Client: My target is 7,8-dihydroneopterin aldolase from Rikenellaceae: MEYRICLDRMEFRALHGCYELERKVGNRFTVDLEITTELGQVAAEDSVEIAVNYLTVYEVVRAQMTVTQRTIERVAMNIIEALYATFPQIRHIVCTVSKLAPPLGGKLEKVRVVLEK

The starting antibody Fv is: VH: DVQLQESGPSLVKPSQTLSLTCSVTGDSVTSNNWSWIRKFPGNRLEYMGFVRFNGDTYYNPSLKSRISITRDTSKNQYYLDLNSVTTEDTATYYCANLSGGYWGQGTLVTVSA VL: DIVLTQSPATLSVTPGNSVSLSCRASQSLSILLHWYQQKSHESPRLLIKYASTLVSGIPSRFSGSGSGTDFTLSINSVETEDFGMYFCQQTLTAYLTFGGGTKLEIK

This is the structural model for those sequences.
Amino acid sequence: MEYRICLDRMEFRALHGCYELERKVGNRFTVDLEITTELGQVAAEDSVEIAVNYLTVYEVVRAQMTVTQRTIERVAMNIIEALYATFPQIRHIVCTVSKLAPPLGGKLEKVRVVLEK
Amino acid sequence: DVQLQESGPSLVKPSQTLSLTCSVTGDSVTSNNWSWIRKFPGNRLEYMGFVRFNGDTYYNPSLKSRISITRDTSKNQYYLDLNSVTTEDTATYYCANLSGGYWGQGTLVTVSA
Amino acid sequence: DIVLTQSPATLSVTPGNSVSLSCRASQSLSILLHWYQQKSHESPRLLIKYASTLVSGIPSRFSGSGSGTDFTLSINSVETEDFGMYFCQQTLTAYLTFGGGTKLEIK
């Protein structure tokens, strides 16, 4: 039986980007995850050791956000790759990385990329 | 209850391909992540890569041009191929399921003329 | 590119005494670090996962602490079966890395 674990709007201040000023000052980012995995014994055994531990998922994301990248596409891919290495039971990931108030010369709430694999 | 065992040649000549087999019992190669790790003389460990349950592979960037990890689901085996070996590839090679904490016994492969 | 630096390279101890082994990362790992033991002629054995979680079946004299870049494995009252190599391993990236190891030997 498959089910989804969602982590919504994880907020970070980080330096991702290509412009010199944004790499010095930083921007606000959010990360959203939708993780498809197997329920298996989790519900039957009431066990955090069997489940995809969402606290560990959050720590993986946080650690990726501390490693500055030029593109948010690279950030999203790094998150996906790290999660697959950490949790063999994950079947599918949808990862959205948003940069709030991007420096594009106009008014824009955010730019985001959605990667799924 | 999961057991892994490496097999393959113990001596390989420079420039050849090193090929190893990992035989898995107690679990399926289609249900987990399956890794190769090597230990060099002097006790340094190097993670080489893994194959996922669906066949996707992830490789150590330093080996990416030379390494291939494949599997045969009908034999419940997975494989390491390392191309163009040199004497620096002399090591004990382990297959492993890291999430379960299961490792093979390791097999020493010597690369020499 | 994550480098894990373990110190000391060799640690000599009399059984019954306590020791601490250090692992330092080149960048923050949060808690994404594991500790392994490898005795002579054996395969590595996982001791501690996620910096401080003791693996089932591992003696309680082993413990782990730390987060970010500095991590410690502690062995309270070392026993003769504890001698061997100890490695830390980061799990932050899909490309995993190990520390260079600490050899724990009898004094």

Where does it sit?

Consultant: On a largely helical patch spanning target Thr56 to Val67 and Glu81 to Arg91, plus Lys117. Numbering is sequential along each chain, not by an antibody scheme. All structures and mutation effects here are computed predictions, not measurements.

Client: I'm considering threonine in place of light-chain Ser30, in CDR-L1. Does it bind better or worse?

Consultant: Worse; predicted binding drops. Serine touches and hydrogen-bonds to target Glu59. Threonine's extra methyl may fit poorly, but this candidate has no reliable pose to confirm that.

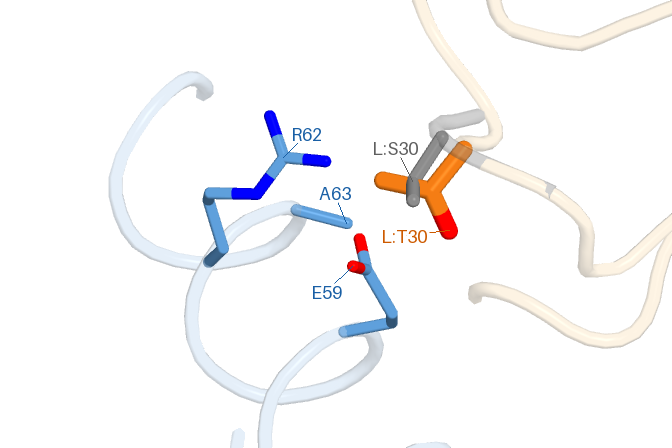
Threonine in place of light-chain Ser30, with the old side chain gray, the new one orange and target Glu59, Arg62 and Ala63 blue. Dashes in these pictures mark polar contacts in a single prediction; some don't hold up in repeat predictions, and the text doesn't count them.

Client: With glycine in place of heavy-chain Ser99, in CDR-H3, does it bind more or less avidly?

Consultant: Less avidly, by prediction. Serine rests against target Pro88, which glycine, lacking a side chain, hardly reaches. Heavy-chain Asn33 also loses its Pro88 packing and its hydrogen bond to the target's Tyr84 backbone. New contacts nearby apparently don't compensate.

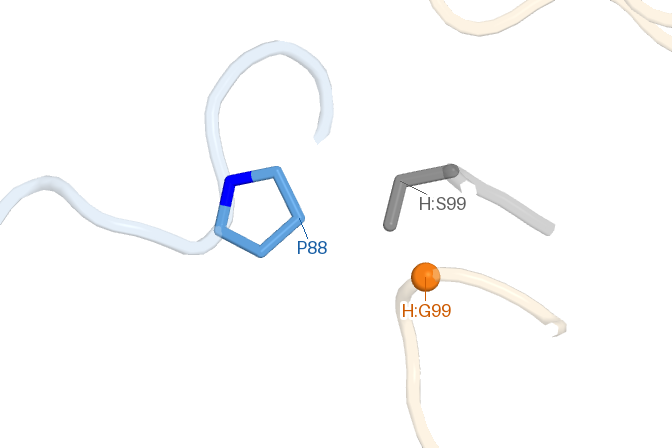
Glycine in place of heavy-chain Ser99, with target Pro88.

Client: Quick check on tyrosine in place of heavy-chain Arg52, in CDR-H2: gain, loss, or wash?

Consultant: A large predicted loss. Arginine lies against target Tyr84 and hydrogen-bonds to the Ile90 backbone. A rigid ring may not fit where that flexible chain does, though the new pose is too uncertain to tell.

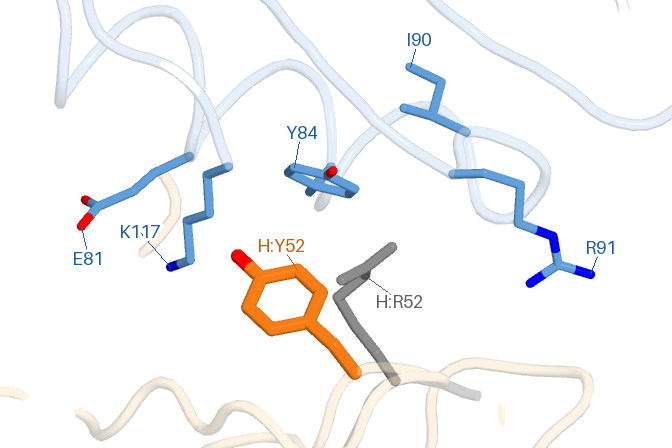
Tyrosine in place of heavy-chain Arg52, with target Tyr84 and Ile90.

Client: Would isoleucine in place of light-chain Leu92, in CDR-L3, bind better or worse?

Consultant: Neither; the prediction is about the same. Both isomers touch target Ala63 and hydrogen-bond to Gln64 through their own backbone, so the branching seems unimportant.

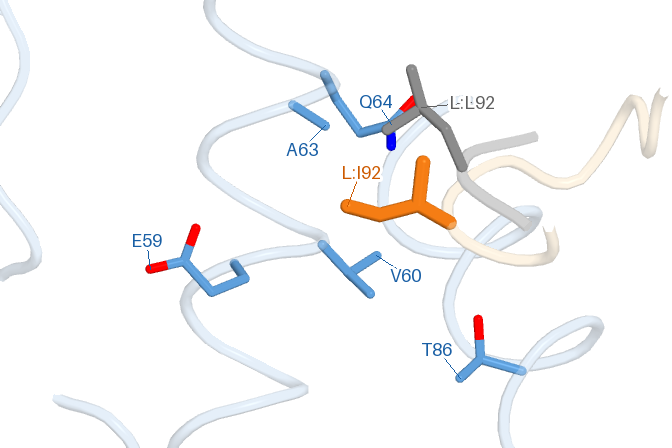
Isoleucine in place of light-chain Leu92, with target Ala63 and Gln64.

Client: Is binding more or less avid with histidine in place of light-chain Thr91, next door?

Consultant: Apparently neither; modelled binding looks unchanged. Threonine only grazes target Thr86, while histidine meets Ala85 and Thr86 and hydrogen-bonds to the latter. The contacts don't explain why this brings no benefit.

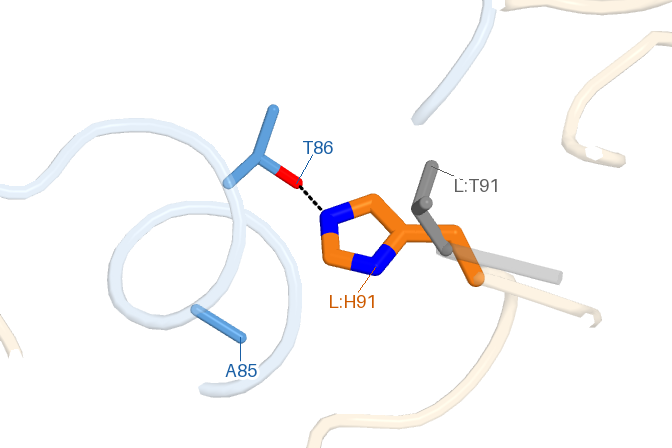
Histidine in place of light-chain Thr91, with target Ala85 and Thr86.

Client: Proline in place of light-chain Ala94, also in CDR-L3: gain, loss, or wash?

Consultant: A predicted wash. Either sits against target Glu81, and proline's rigidity seems to add nothing. The starting sequence remains the working design.

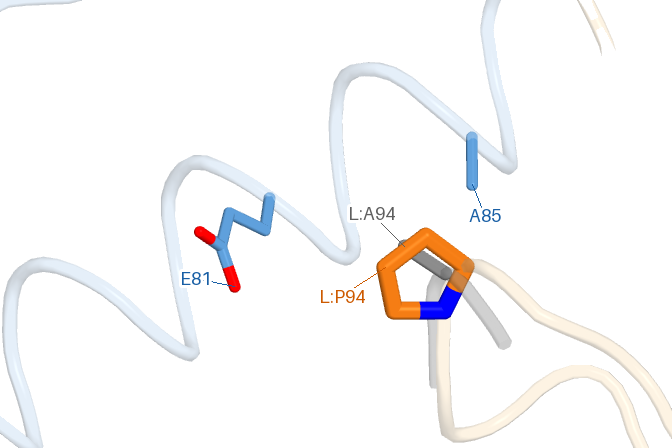
Proline in place of light-chain Ala94, with target Glu81 and Ala85.

Client: Is a candidate with histidine in place of heavy-chain Arg52 better or worse?

Consultant: Far worse; expected binding drops sharply. No dependable pose shows what replaces arginine's contacts with target Tyr84 and Ile90. As with tyrosine, a ring may be the problem.

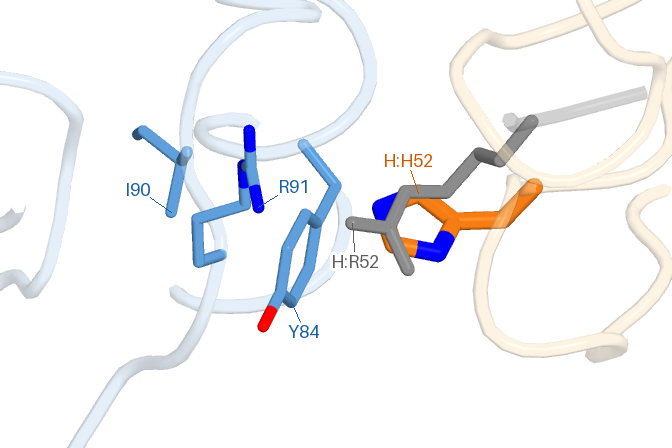
Histidine in place of heavy-chain Arg52, with target Tyr84, Ile90 and Arg91.

Client: With methionine in place of heavy-chain Arg52, does it bind more or less avidly?

Consultant: Far more avidly, the prediction suggests. Methionine keeps the packing against target Tyr84 and gives up the Ile90 hydrogen bond. It is flexible, unlike the rings, and uncharged, which may suit a spot near target Arg91 and Lys117. This becomes the working design.

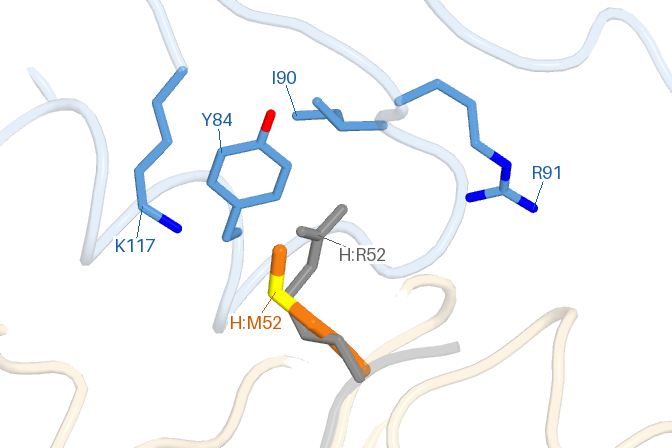
Methionine in place of heavy-chain Arg52, with target Tyr84, Ile90, Arg91 and Lys117.

Client: Arginine in place of heavy-chain Ser31, in CDR-H1: gain, loss, or wash?

Consultant: A wash, as computed. Serine only skims target Pro88 and Arg91, and arginine finds no lasting partner, so the position looks peripheral. Serine stays.

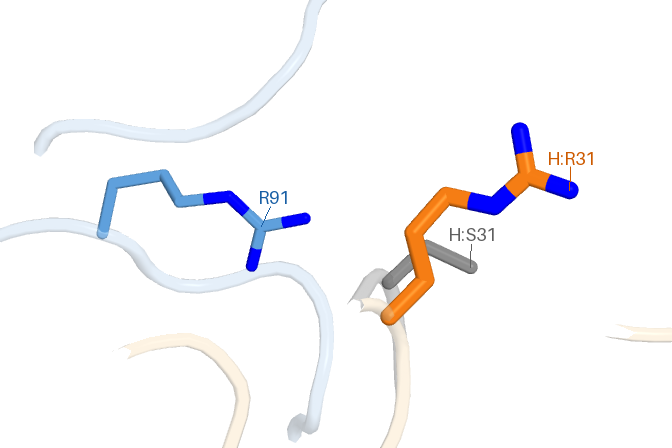
Arginine in place of heavy-chain Ser31, with target Arg91.

Client: Suppose I order aspartate in place of light-chain Ser30. Better or worse than the working design?

Consultant: Better; predicted binding improves. In the working design, serine lies against target Ala63. Aspartate keeps that contact and adds a salt bridge to target Arg62, the likely source of the gain. It joins heavy-chain Met52 in the working design.

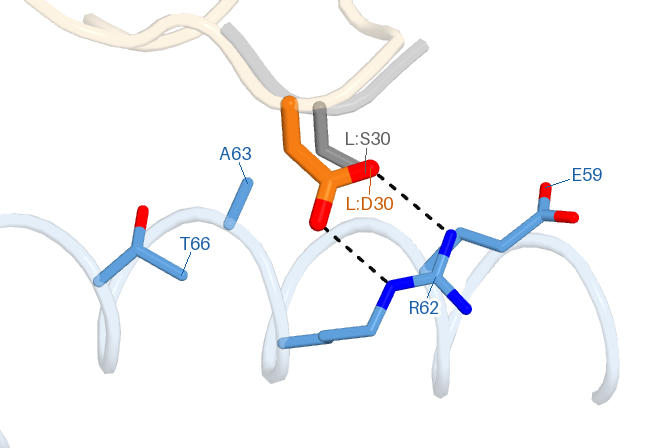
Aspartate in place of light-chain Ser30, with target Arg62 and Ala63.

Client: Does leucine in place of light-chain Tyr50, in CDR-L2, make binding more or less avid?

Consultant: Less avid, as modelled. Tyrosine leans on target Thr56, whereas leucine, probably too short, scarcely reaches Thr56 or Glu59. Light-chain Leu92 also loses contact with target Val67.

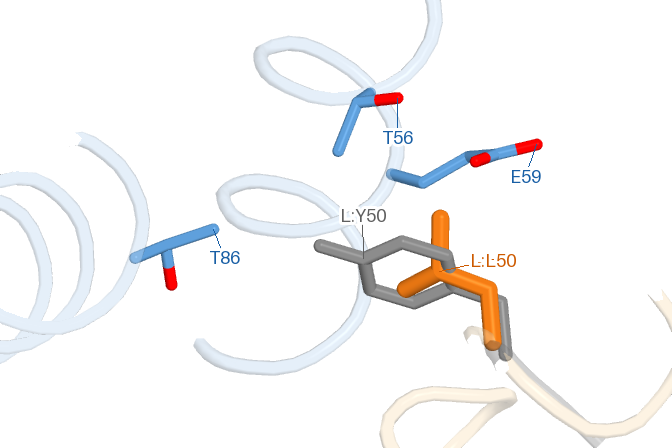
Leucine in place of light-chain Tyr50, with target Thr56 and Glu59.

Client: Arginine in place of heavy-chain Phe53, in CDR-H2: gain, loss, or wash?

Consultant: A large computed loss. Phenylalanine nestles against target Tyr84 and Arg91. The mutation trades that packing for a positive charge beside Arg91, which probably repels it. Heavy-chain Ser99 also comes away from target Pro88.

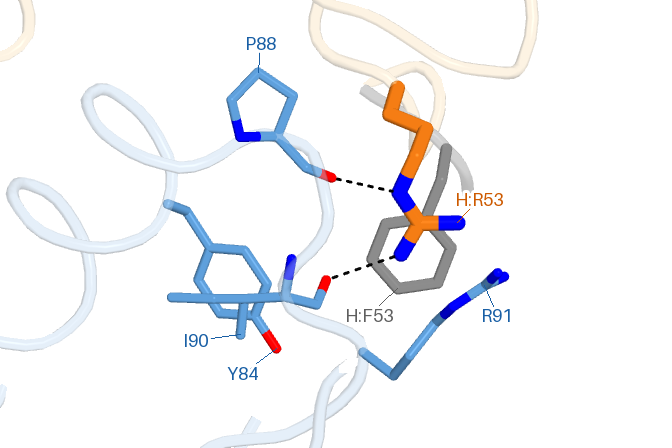
Arginine in place of heavy-chain Phe53, with target Tyr84 and Arg91.

Client: Would tryptophan in place of light-chain Ile31, in CDR-L1, bind better or worse?

Consultant: Much worse, by prediction. Isoleucine fits against target Glu59, while tryptophan merely brushes Glu59 and Arg62. Light-chain Leu32 and Leu92 lose target Ala63 and Val67 respectively, suggesting that the bulky ring unsettles neighbouring packing.

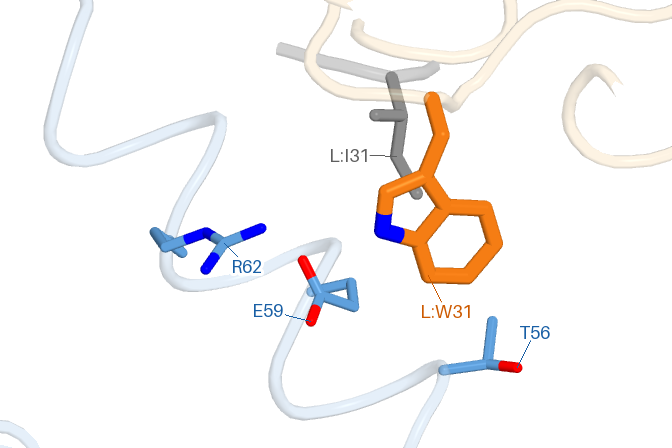
Tryptophan in place of light-chain Ile31, with target Glu59 and Arg62.

Client: With asparagine in place of light-chain Asp30, does it bind more or less avidly?

Consultant: Less avidly, the prediction says. Asparagine still touches target Ala63 and hydrogen-bonds to Glu59 and Arg62, but the salt bridge is gone. Since the two side chains are similarly shaped, the charge seems to be what counts.

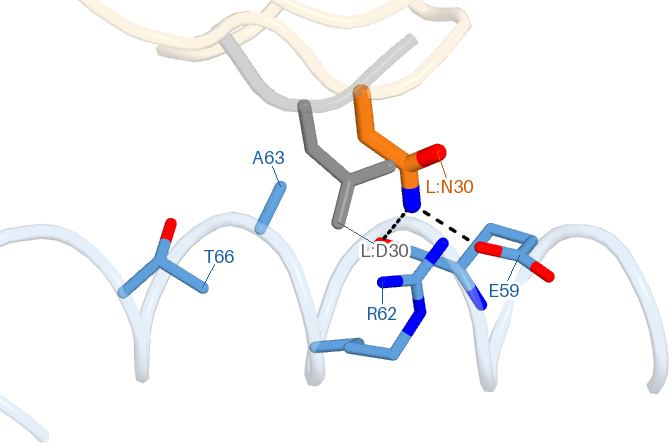
Asparagine in place of light-chain Asp30, with target Glu59, Arg62 and Ala63.

Client: Glutamate in place of heavy-chain Tyr58, in CDR-H2: gain, loss, or wash?

Consultant: A steep predicted loss. Tyrosine lies against target Glu81, so glutamate could both remove packing and bring like charges together. That remains conjecture without a trustworthy pose.

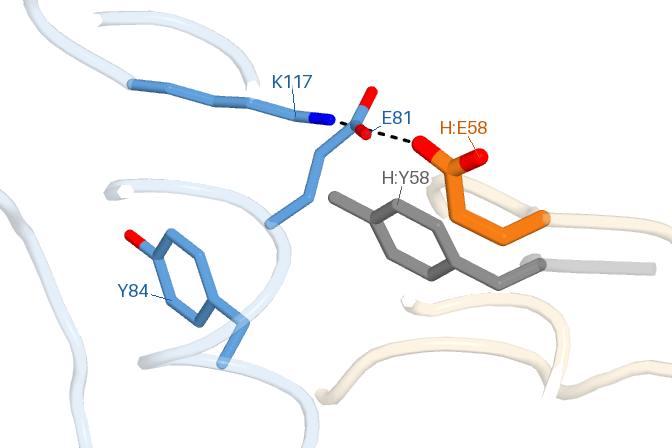
Glutamate in place of heavy-chain Tyr58, with target Glu81, Tyr84 and Lys117.

Client: How about lysine in place of heavy-chain Phe50, in CDR-H2: better or worse?

Consultant: Far worse; modelled binding falls sharply. Phenylalanine covers target Ala85, which lysine hardly contacts; a charged group probably suits that nonpolar spot poorly. Heavy-chain Asn33 and Ser99 also lose their packing with target Pro88, as does heavy-chain Phe53 with target Arg91.

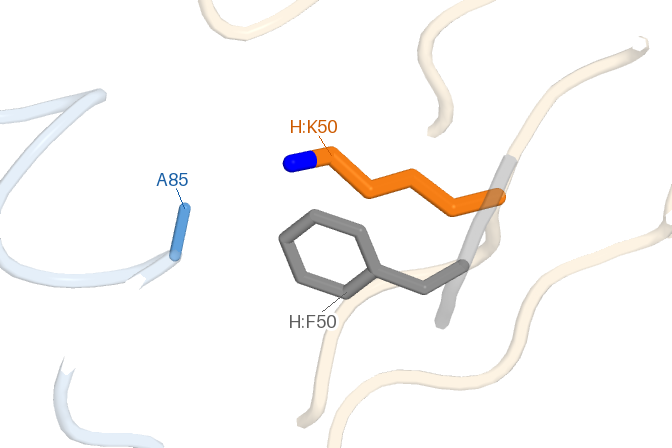
Lysine in place of heavy-chain Phe50, with target Ala85.

Client: And with tryptophan in place of heavy-chain Phe50, is binding more or less avid?

Consultant: Less avid, as computed. Tryptophan keeps the contact with target Ala85, and heavy-chain Leu98 joins it, but heavy-chain Asn33 no longer rests on target Pro88. The larger ring may displace its neighbours.

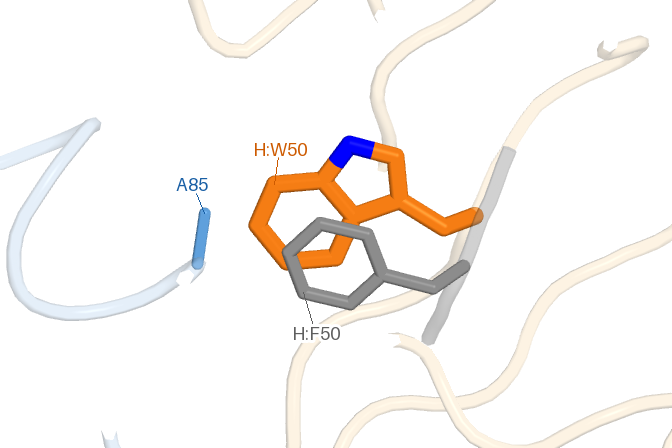
Tryptophan in place of heavy-chain Phe50, with target Ala85.

Client: Aspartate in place of heavy-chain Asn32, in CDR-H1: gain, loss, or wash?

Consultant: A predicted loss. Both touch target Pro88, so the contacts don't explain it. Placing a charge against nonpolar proline may be costly.

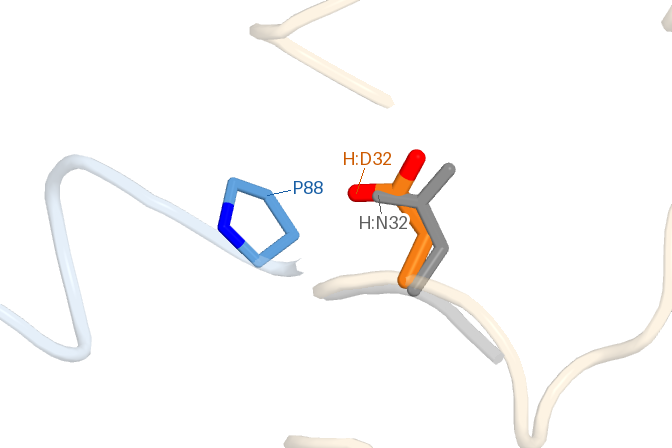
Aspartate in place of heavy-chain Asn32, with target Pro88.

Client: Which design comes out best overall?

Consultant: The one with methionine in place of heavy-chain Arg52 and aspartate in place of light-chain Ser30. Its interface is confidently modelled, and it is predicted to bind far better than the start: VH: DVQLQESGPSLVKPSQTLSLTCSVTGDSVTSNNWSWIRKFPGNRLEYMGFVMFNGDTYYNPSLKSRISITRDTSKNQYYLDLNSVTTEDTATYYCANLSGGYWGQGTLVTVSA VL: DIVLTQSPATLSVTPGNSVSLSCRASQSLDILLHWYQQKSHESPRLLIKYASTLVSGIPSRFSGSGSGTDFTLSINSVETEDFGMYFCQQTLTAYLTFGGGTKLEIK

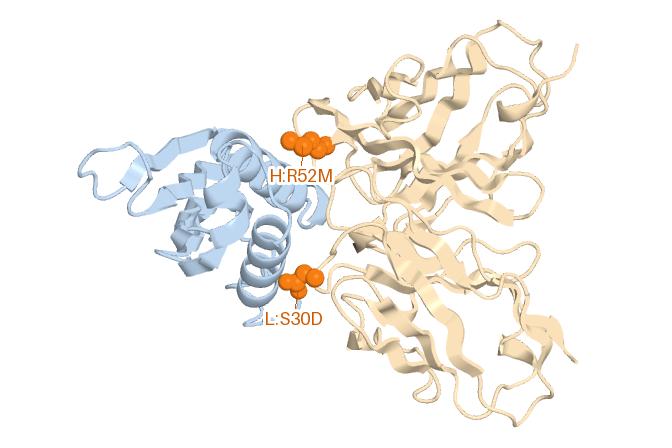
The final complex, with the target pale blue, the binder pale orange, and heavy-chain Met52 and light-chain Asp30 as orange spheres.

Client: So what does this target want from a binder?

Consultant: On the heavy chain, the predictions favor flexible, uncharged Met52 against target Tyr84, surrounded by aromatics: Phe50 on target Ala85, Phe53 on target Tyr84 and Arg91, and Tyr58 on target Glu81. Small, neutral Asn32, Asn33 and Ser99 meet target Pro88. Heavy-chain Asp56 pairs with target Lys117, though no candidate tests it.

On the light chain, they favor a negative charge at position 30 for target Arg62, with Ile31 against target Glu59 and Tyr50 against target Thr56. Light-chain positions 91, 92 and 94 tolerate the mutations tried without benefit.

They argue against rings at heavy-chain 52, the charges tried at heavy-chain 32, 50, 53 and 58, tryptophan at heavy-chain 50 or light-chain 31, and trimming heavy-chain Ser99 or light-chain Tyr50. Fit and well-placed charge appear to matter more here than extra hydrogen bonds.